Biochemist: The target is a putative pterin-4-alpha-carbinolamine dehydratase from Streptomyces solincola: MGTLAADEVRHRLETMPGWVSDGAGLSKVFRSESFDMSIDFVVAVAELCVEANHHPDLHVRDKRLVTVVFRTRRYGSVTAVDFDLARRVDALFHRMNAI

The starting nanobody, numbered sequentially along its chain, is: QVQLVETGGGLVQAGGSLRLSCAASGNVFSIDVGGWYRQAPGKQRELVAAIVGPTFKAYADSVQGRFTISRDNAKNAVYLQMNSLTPEDTAVYFCNADVYDRDEDNTIGEYWGQGTQVTVSS

Folding the sequences together gives this model.
């Protein structure tokens, strides 16, 4: 499945708090409780992305802030794969904080 | 449709060990988050252990040091190794997981198993 139309991107984002699109990618900032948790989170996200062969930009700053950026450079627009990964990332983070 | 199946329960003497296994039935792409809960008669269901990604694990205080959660991504399975069992560990143990199904278009799903009985005799 290739790129998504702007209307579809907007619609999907309505159910995904904190994710923003610049048209070419999706990004979200996650605030964790500690540096150690940030690293555990980054490693978990990396595992998903390696399995999907779809590499994100990952930034850890100020110990607790993790920015996750999904982008498909080949197409210049957001894809269904980007959204699938974003939802899985949200689920990982939710479960880490809810335990 | 996805179902989680627990195995490995049964009757064991105090001090003994059991290994619970949880596997997703059907064509499941991955289990992203795994967990074990338990419920003894007359008590509320409680978290025993959880695993999120390769390195994040959490345990209830009552089982810390005795139980170990793990997973095998190749088998889409989650395990609970239970050592030094006591009668207070007697309960029905339920597997809980966030399952990614490649045929699902937009979301990862949360599922529960039907439970497996663990009985620890004194």
């Amino acid at each position: 499945m290739g790129t998504l139309a702007a209307d579809e991107v907007r619609h999907r984002l309505e159910t995904m708090p904190g994710w923003v699109s610049d048209g070419a990618g999706l990004s979200k900032v996650f605030r964790s409780e500690s540096f150690d948790m940030s690293i555990d989170f980054v490693v978990a996200v990396a595992e998903l992305c390696v399995e999907a062969n779809h590499h994100p930009d990952l930034h850890v700053r100020d110990k607790r802030l993790v920015t996750v950026v999904f982008r498909t450079r080949r197409y210049g627009s957001v894809t269904a794969v980007d959204f699938d990964l974003a939802r899985r990332v949200d689920a990982l983070f939710h479960r880490m904080n809810a335990i | 449709q996805v179902q989680l199946v627990e195995t490995g329960g049964g009757l064991v003497q105090a001090g003994g060990s059991l290994r619970l296994s949880c596997a997703a039935s059907g064509n499941v792409f991955s289990i992203d988050v795994g967990g074990w809960y338990r419920q003894a008669p007359g008590k509320q269901r409680e978290l025993v252990a959880a695993i999120v990604g390769p390195t994040f694990k959490a345990y209830a205080d009552s089982v810390q040091g005795r139980f170990t959660i793990s997973r095998d991504n190749a088998k889409n399975a989650v395990y609970l190794q239970m050592n030094s069992l006591t009668p207070e560990d007697t309960a029905v143990y339920f597997c809980n997981a966030d399952v990614y199904d490649r045929d699902e278009d937009n979301t990862i799903g949360e599922y529960w198993g039907q439970g497996t009985q663990v009985t620890v005799s004194s």

All structures and binding outcomes here are computed predictions, not measurements.

The first trial makes N96D and D98E in the binder's CDR3. What happens?

Structural biologist: N96 hydrogen-bonds to target R95, while D98 lies against that arginine and forms a salt bridge. With both changed, predicted affinity falls sharply, and no reliable binding mode emerges. Extra negative charge near R95 apparently isn't enough, and geometry may matter more. The starting design remains the template.

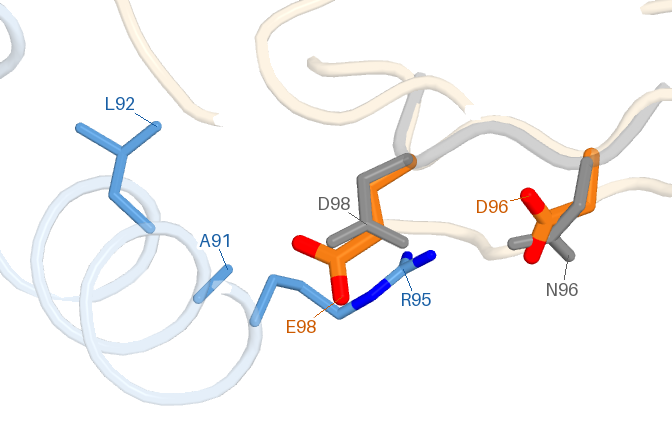
Binder N96D and D98E overlaid on the template pose near target R95, with old side chains gray, new ones orange and target residues blue. Each close-up shows one of several predicted models, with close polar atoms joined by dashes; only those that persist from model to model count as bonds in the text.

Biochemist: What about N106Q, also in CDR3?

Structural biologist: N106 only grazes target D84 and R87. Yet the variant scores far below the template and cannot be placed with confidence. Glutamine keeps the amide and adds just one methylene, so those faint contacts don't explain the loss.

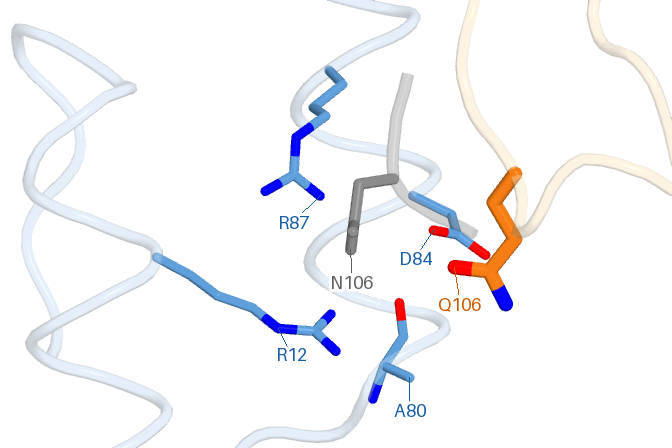
N106Q overlaid on the template pose beside target D84 and R87.

Biochemist: And N106W, putting an aromatic ring by the same target residues?

Structural biologist: It underperforms badly in silico, again without a dependable pose. This position may have little tolerance for side chains larger than asparagine.

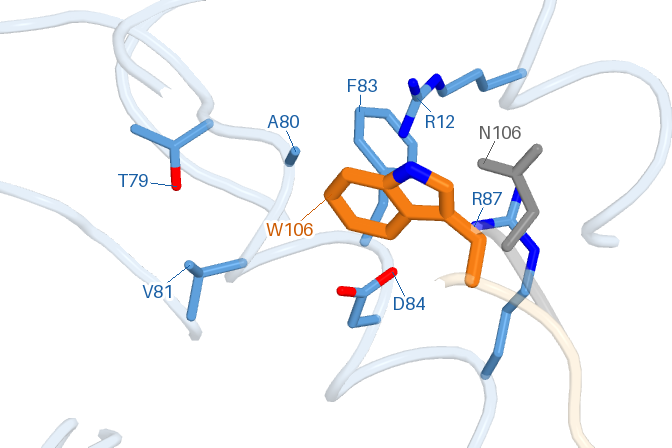
N106W superimposed near target F83, D84 and R87.

Biochemist: How do A97P and I108P fare in CDR3?

Structural biologist: A97 brushes target R95, and I108 rests against target A91. The pair is predicted to be severely damaging, leaving the binder's placement uncertain. Proline restricts the backbone and removes its amide hydrogen, so either change could distort the loop.

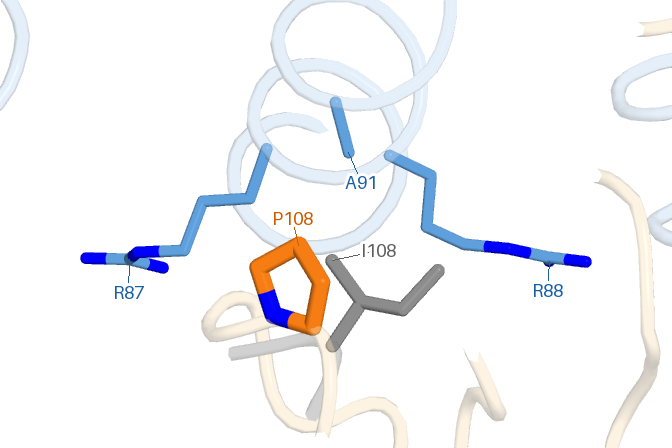
I108P superimposed near target R87, R88 and A91.

Biochemist: What follows from S30L in CDR1 with N96L in CDR3?

Structural biologist: S30 hydrogen-bonds to target R88, and N96 to target R95. Predicted affinity falls steeply, with no convincing complex. Leucine side chains cannot accept hydrogen bonds from these arginines, which may contribute, though the two effects can't be separated.

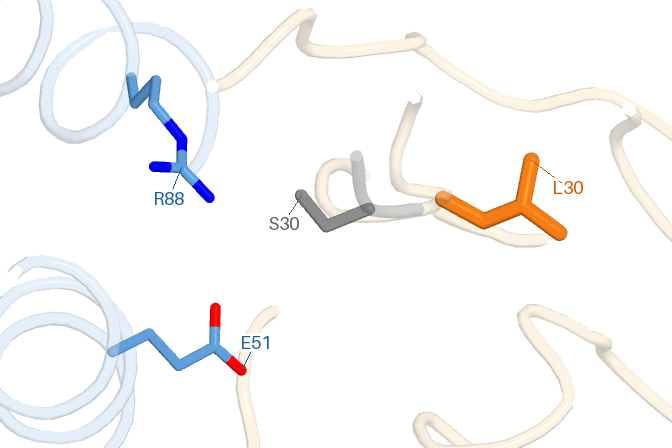
S30L overlaid on the template pose near target E51 and R88.

Biochemist: Suppose CDR1 takes D32R and CDR3 takes Y100K?

Structural biologist: Both original residues engage target R88, D32 through a salt bridge and Y100 through packing. The variant scores far below the template and has no trustworthy pose. Two new positive charges beside that arginine probably repel it.

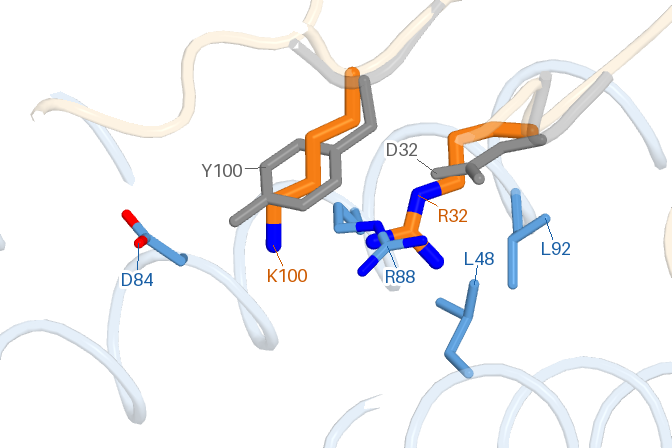
D32R and Y100K superimposed near target L48, D84 and R88.

Biochemist: What does V52L do in CDR2?

Structural biologist: V52 sits against target L92, R95 and M96. Predicted affinity rises, and V52L enters the template. Leucine touches the same three residues, while binder P54 loses contact with target A44. The longer side chain may fill this largely hydrophobic patch better in the present loop.

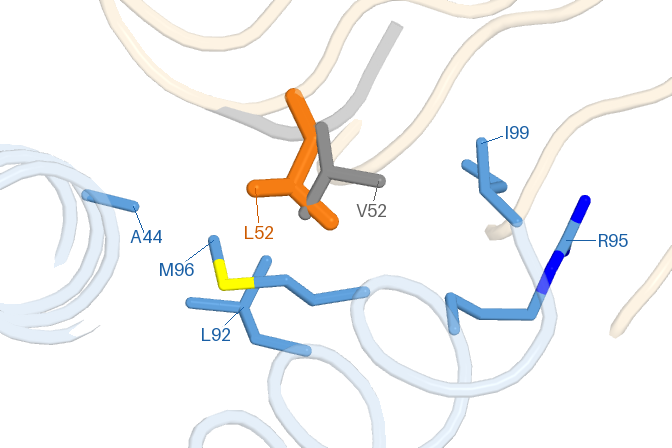
V52L beside target L92, R95 and M96.

Biochemist: How about F29Y with V33I, both in CDR1?

Structural biologist: F29 scarcely reaches target E51, and V33 leans on target R95. The pair underperforms heavily in silico, with no well-defined docking. Both side chains grow, so crowding is possible, but the contacts don't identify a cause.

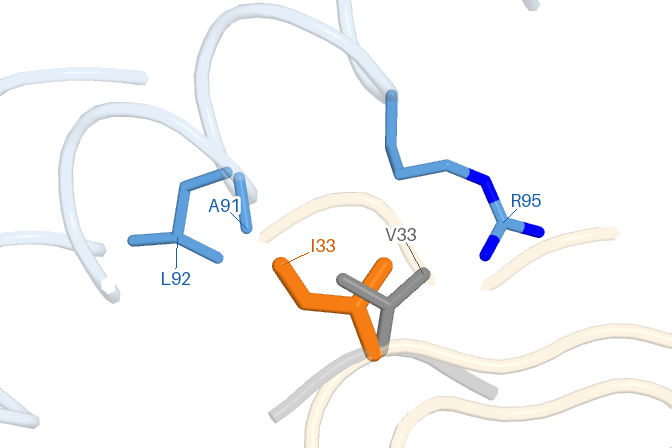
V33I superimposed near target A91, L92 and R95.

Biochemist: And V33A in CDR1 with Y100F in CDR3?

Structural biologist: V33 contacts target R95, and Y100 lies against target R88. This variant outperforms the template in silico, so both changes carry forward. A33 still touches R95, while F100 meets target D84 as well as R88. Dropping the hydroxyl may let the ring settle closer, although the smaller residue at 33 could also be responsible.

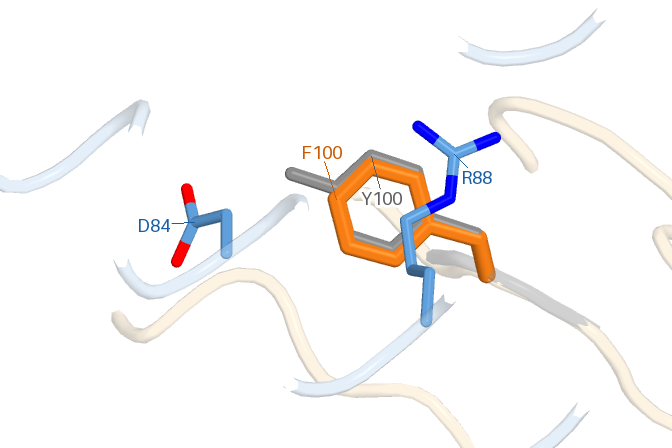
Y100F beside target D84 and R88.

Biochemist: What comes of T55P in CDR2 and E110D in CDR3?

Structural biologist: T55 hydrogen-bonds to target D40, and E110 forms a salt bridge with target R95. Together the changes are predicted to be very damaging, and the binding mode is unresolved. Proline removes the hydroxyl, while the shorter aspartate may struggle to reach the arginine.

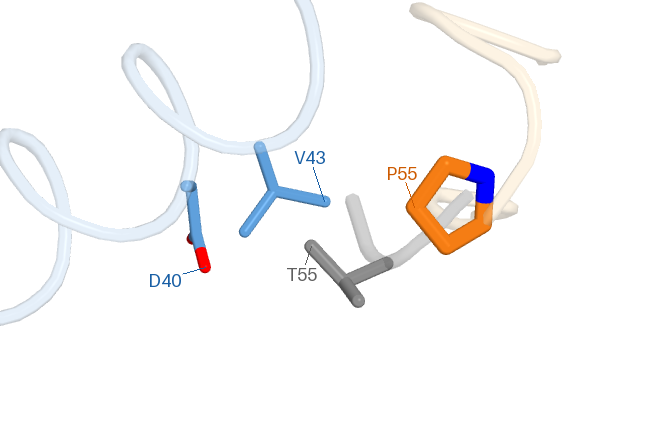
T55P near target D40 and V43.

Biochemist: What about G53N in CDR2 alongside N106K in CDR3?

Structural biologist: G53 makes only glancing contact with target A44 and E47, as N106 does with target D84 and R87. Predicted affinity falls a long way, with no credible pose. Both earlier replacements of N106 also score poorly, which makes lysine a suspect without clearing G53N.

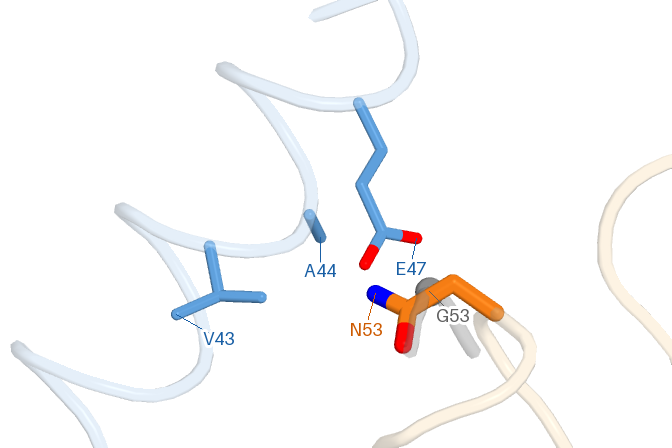
G53N near target V43, A44 and E47.

Biochemist: How does the binder respond to P54K in CDR2 and D98W in CDR3?

Structural biologist: P54 touches target V43 and E47, and D98 has its salt bridge to target R95. The pair is predicted to be tolerated, scoring about level, so the template stays. K54 contacts E47 and adds a backbone hydrogen bond to it, while W98 spreads over target A91, H94 and R95.

Elsewhere, binder Y37 gains a hydrogen bond to R95, and binder T55 trades its bond to target D40 for contact with V43 and a backbone bond to E47. Binder R71 loses its salt bridge to E47, and binder D32 its contact with target L48. Gains and losses plausibly cancel.

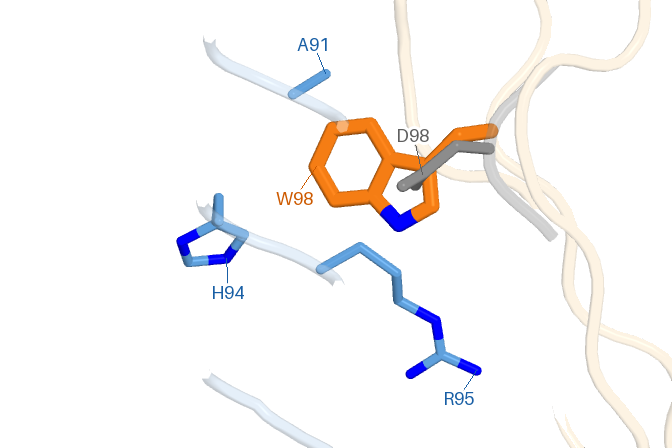
D98W beside target A91, H94 and R95.

Biochemist: What does D32S do on its own in CDR1?

Structural biologist: D32 touches target L48 and pairs with target R88. The serine variant scores far below the template and lacks a reliable pose. This single change shows that D32 matters to the prediction, probably because a short, neutral side chain cannot replace its salt bridge.

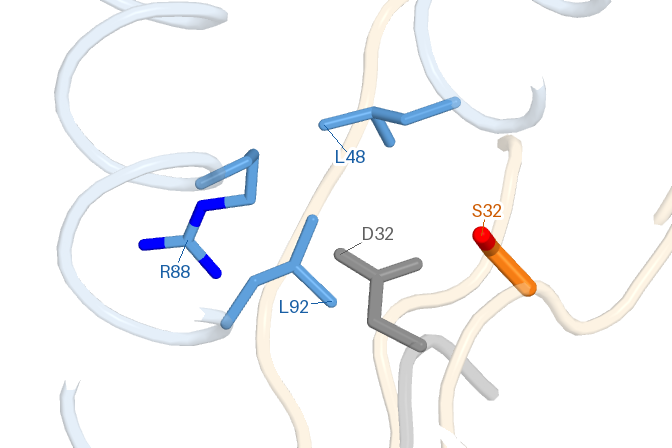
D32S near target L48, R88 and L92.

Biochemist: And D32E, together with F100L in CDR3?

Structural biologist: D32 has those same contacts, and F100 lies across target D84 and R88. Predicted affinity falls sharply, with no clear arrangement of the complex. Glutamate keeps the charge, so its extra length may be a problem, but the aromatic ring disappears too.

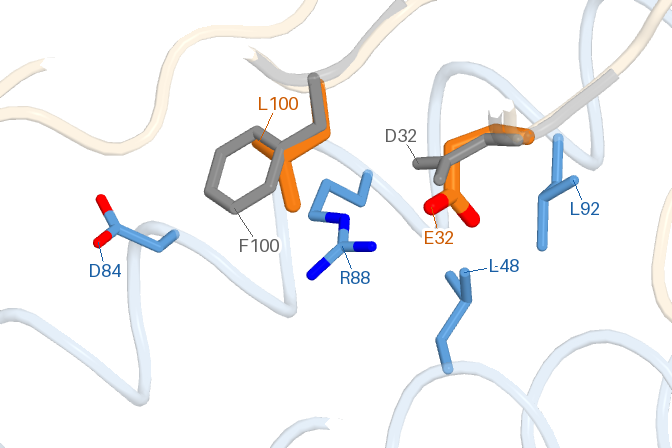
D32E and F100L superimposed near target L48, D84 and R88.

Biochemist: What if F100L comes with P54A in CDR2 instead?

Structural biologist: P54 rests on target V43 and E47, and F100 on target D84 and R88. The variant underperforms in silico. L100 retains only R88, while A54 makes a backbone hydrogen bond to E47. Binder T55 switches its hydrogen bond from target D40 to E47, and binder R71 loses its salt bridge. Binder L52 and A58 gain contacts with target A44 and I99, respectively, apparently too little to compensate. The milder drop suggests that D32E contributes to the previous result.

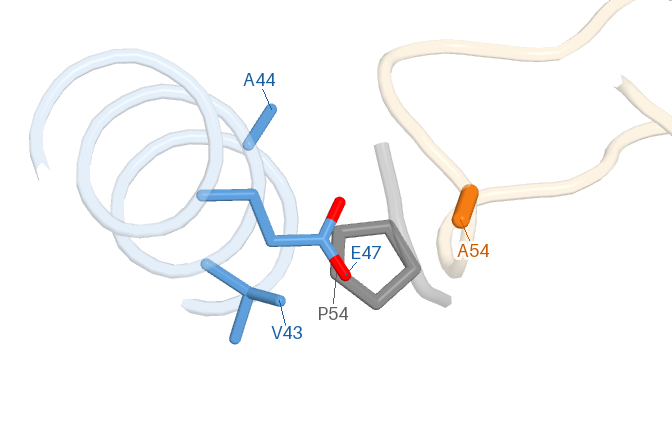
P54A beside target V43, A44 and E47.

Biochemist: How do G53R and A58K fare in CDR2?

Structural biologist: G53 skims target A44 and E47, and A58 hardly meets target I99. The pair is predicted to be advantageous and joins the template. R53 stretches across target A44, E47, L48 and L92 and forms a salt bridge with target E51, despite approaching the like-charged target R88. K58 lies against I99 and hydrogen-bonds to its backbone.

Binder T55 gains contact with target V43 and a hydrogen bond to E47, and framework N73 bonds to E51. Binder S30 loses its bond to R88, while binder D32 and P54 lose contact with L48 and V43, respectively. The long side chains probably help by reaching underused surface, though neither can take sole credit.

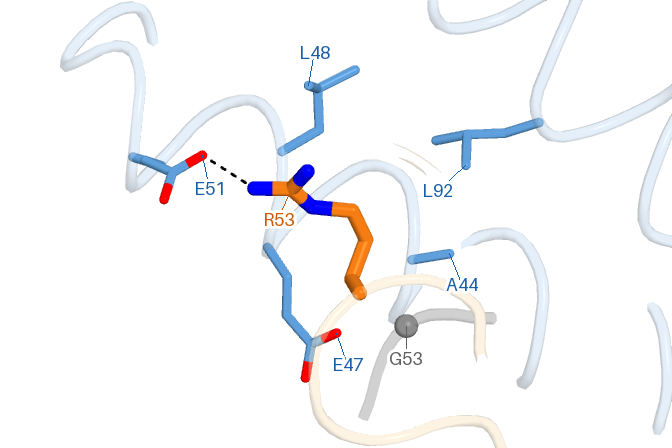
G53R among target A44, E47, L48, E51 and L92.

Biochemist: What happens with D32T in CDR1 and L52E in CDR2?

Structural biologist: D32 pairs with target R88, and L52 nestles against target L92, R95 and M96. The variant scores far below the template, and its placement is unreliable. Removing the salt-bridging acid and putting a charge into a mostly nonpolar patch are both plausible causes.

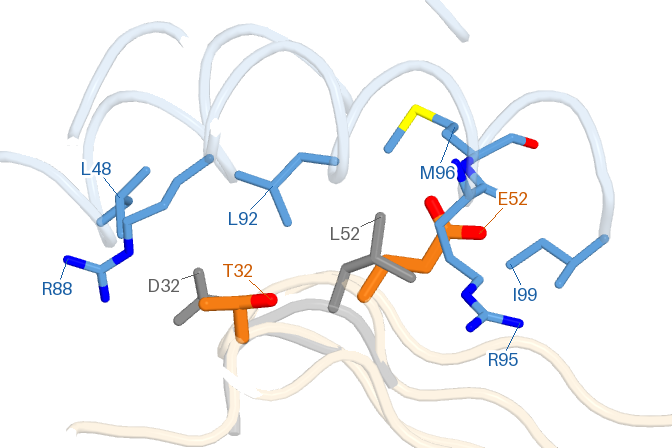
D32T and L52E superimposed near target R88, L92, R95 and M96.

Biochemist: What about L52V with P54I in CDR2?

Structural biologist: L52 contacts target L92, R95 and M96, and P54 touches target E47. Predicted affinity rises, and both changes are kept. The restored V52 touches only M96, while I54 lies against E47 and makes a backbone hydrogen bond to it. Binder T55 adds another backbone bond to E47, and binder S30 regains its bond to target R88.

Binder L47 and T55 lose contact with target I99 and V43, respectively, and binder N96 loses its bond to R95. Replacing proline frees a backbone amide and may reposition the loop so that leucine's earlier advantage no longer applies, but neither change is isolated here.

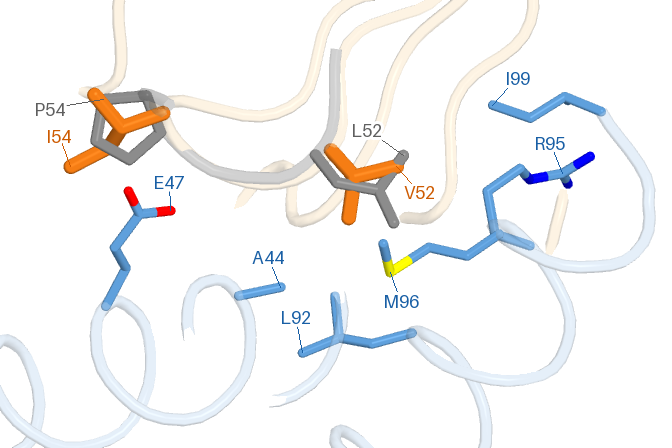
L52V and P54I near target E47, L92, R95 and M96.

Biochemist: Which design is best overall?

Structural biologist: That one, which scores far above the start and has a confidently predicted interface. It carries V33A, G53R, P54I, A58K and Y100F: QVQLVETGGGLVQAGGSLRLSCAASGNVFSIDAGGWYRQAPGKQRELVAAIVRITFKKYADSVQGRFTISRDNAKNAVYLQMNSLTPEDTAVYFCNADVFDRDEDNTIGEYWGQGTQVTVSS

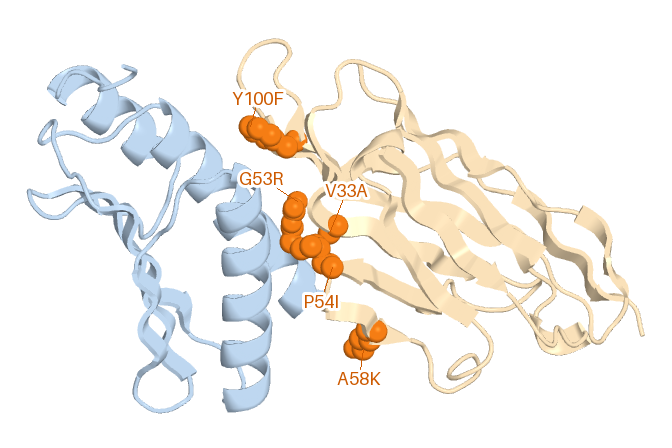
The whole final complex, with the target pale blue, the binder pale orange and side chains that differ from the start as orange spheres.

Biochemist: So what does this target want from a binder?

Structural biologist: The predictions favor partners for the charged residues on its helices. Target R88 is best served by binder aspartate 32, serine 30 and an aromatic ring at 100. Target R95 pairs with binder acids at 98 and 110, although tryptophan at 98 is tolerated alongside P54K. Target E47 and E51 suit a CDR2 with arginine at 53 and backbone hydrogen bonds from isoleucine 54 and threonine 55, supported by framework N73.

Nonpolar binder residues at 50, 52 and 56 cover target M96 and I99, with lysine 58 reaching the latter's backbone. Binder I108 covers target R87 and A91, and binder N106 ends up hydrogen-bonded to target D84.

The predictions argue against replacing binder D32 or enlarging N106. Less certainly, because the evidence comes from paired changes, they disfavor charge at 52, extra bulk at 33, replacing N96, losing the ring at 100, and proline at 55, 97 or 108.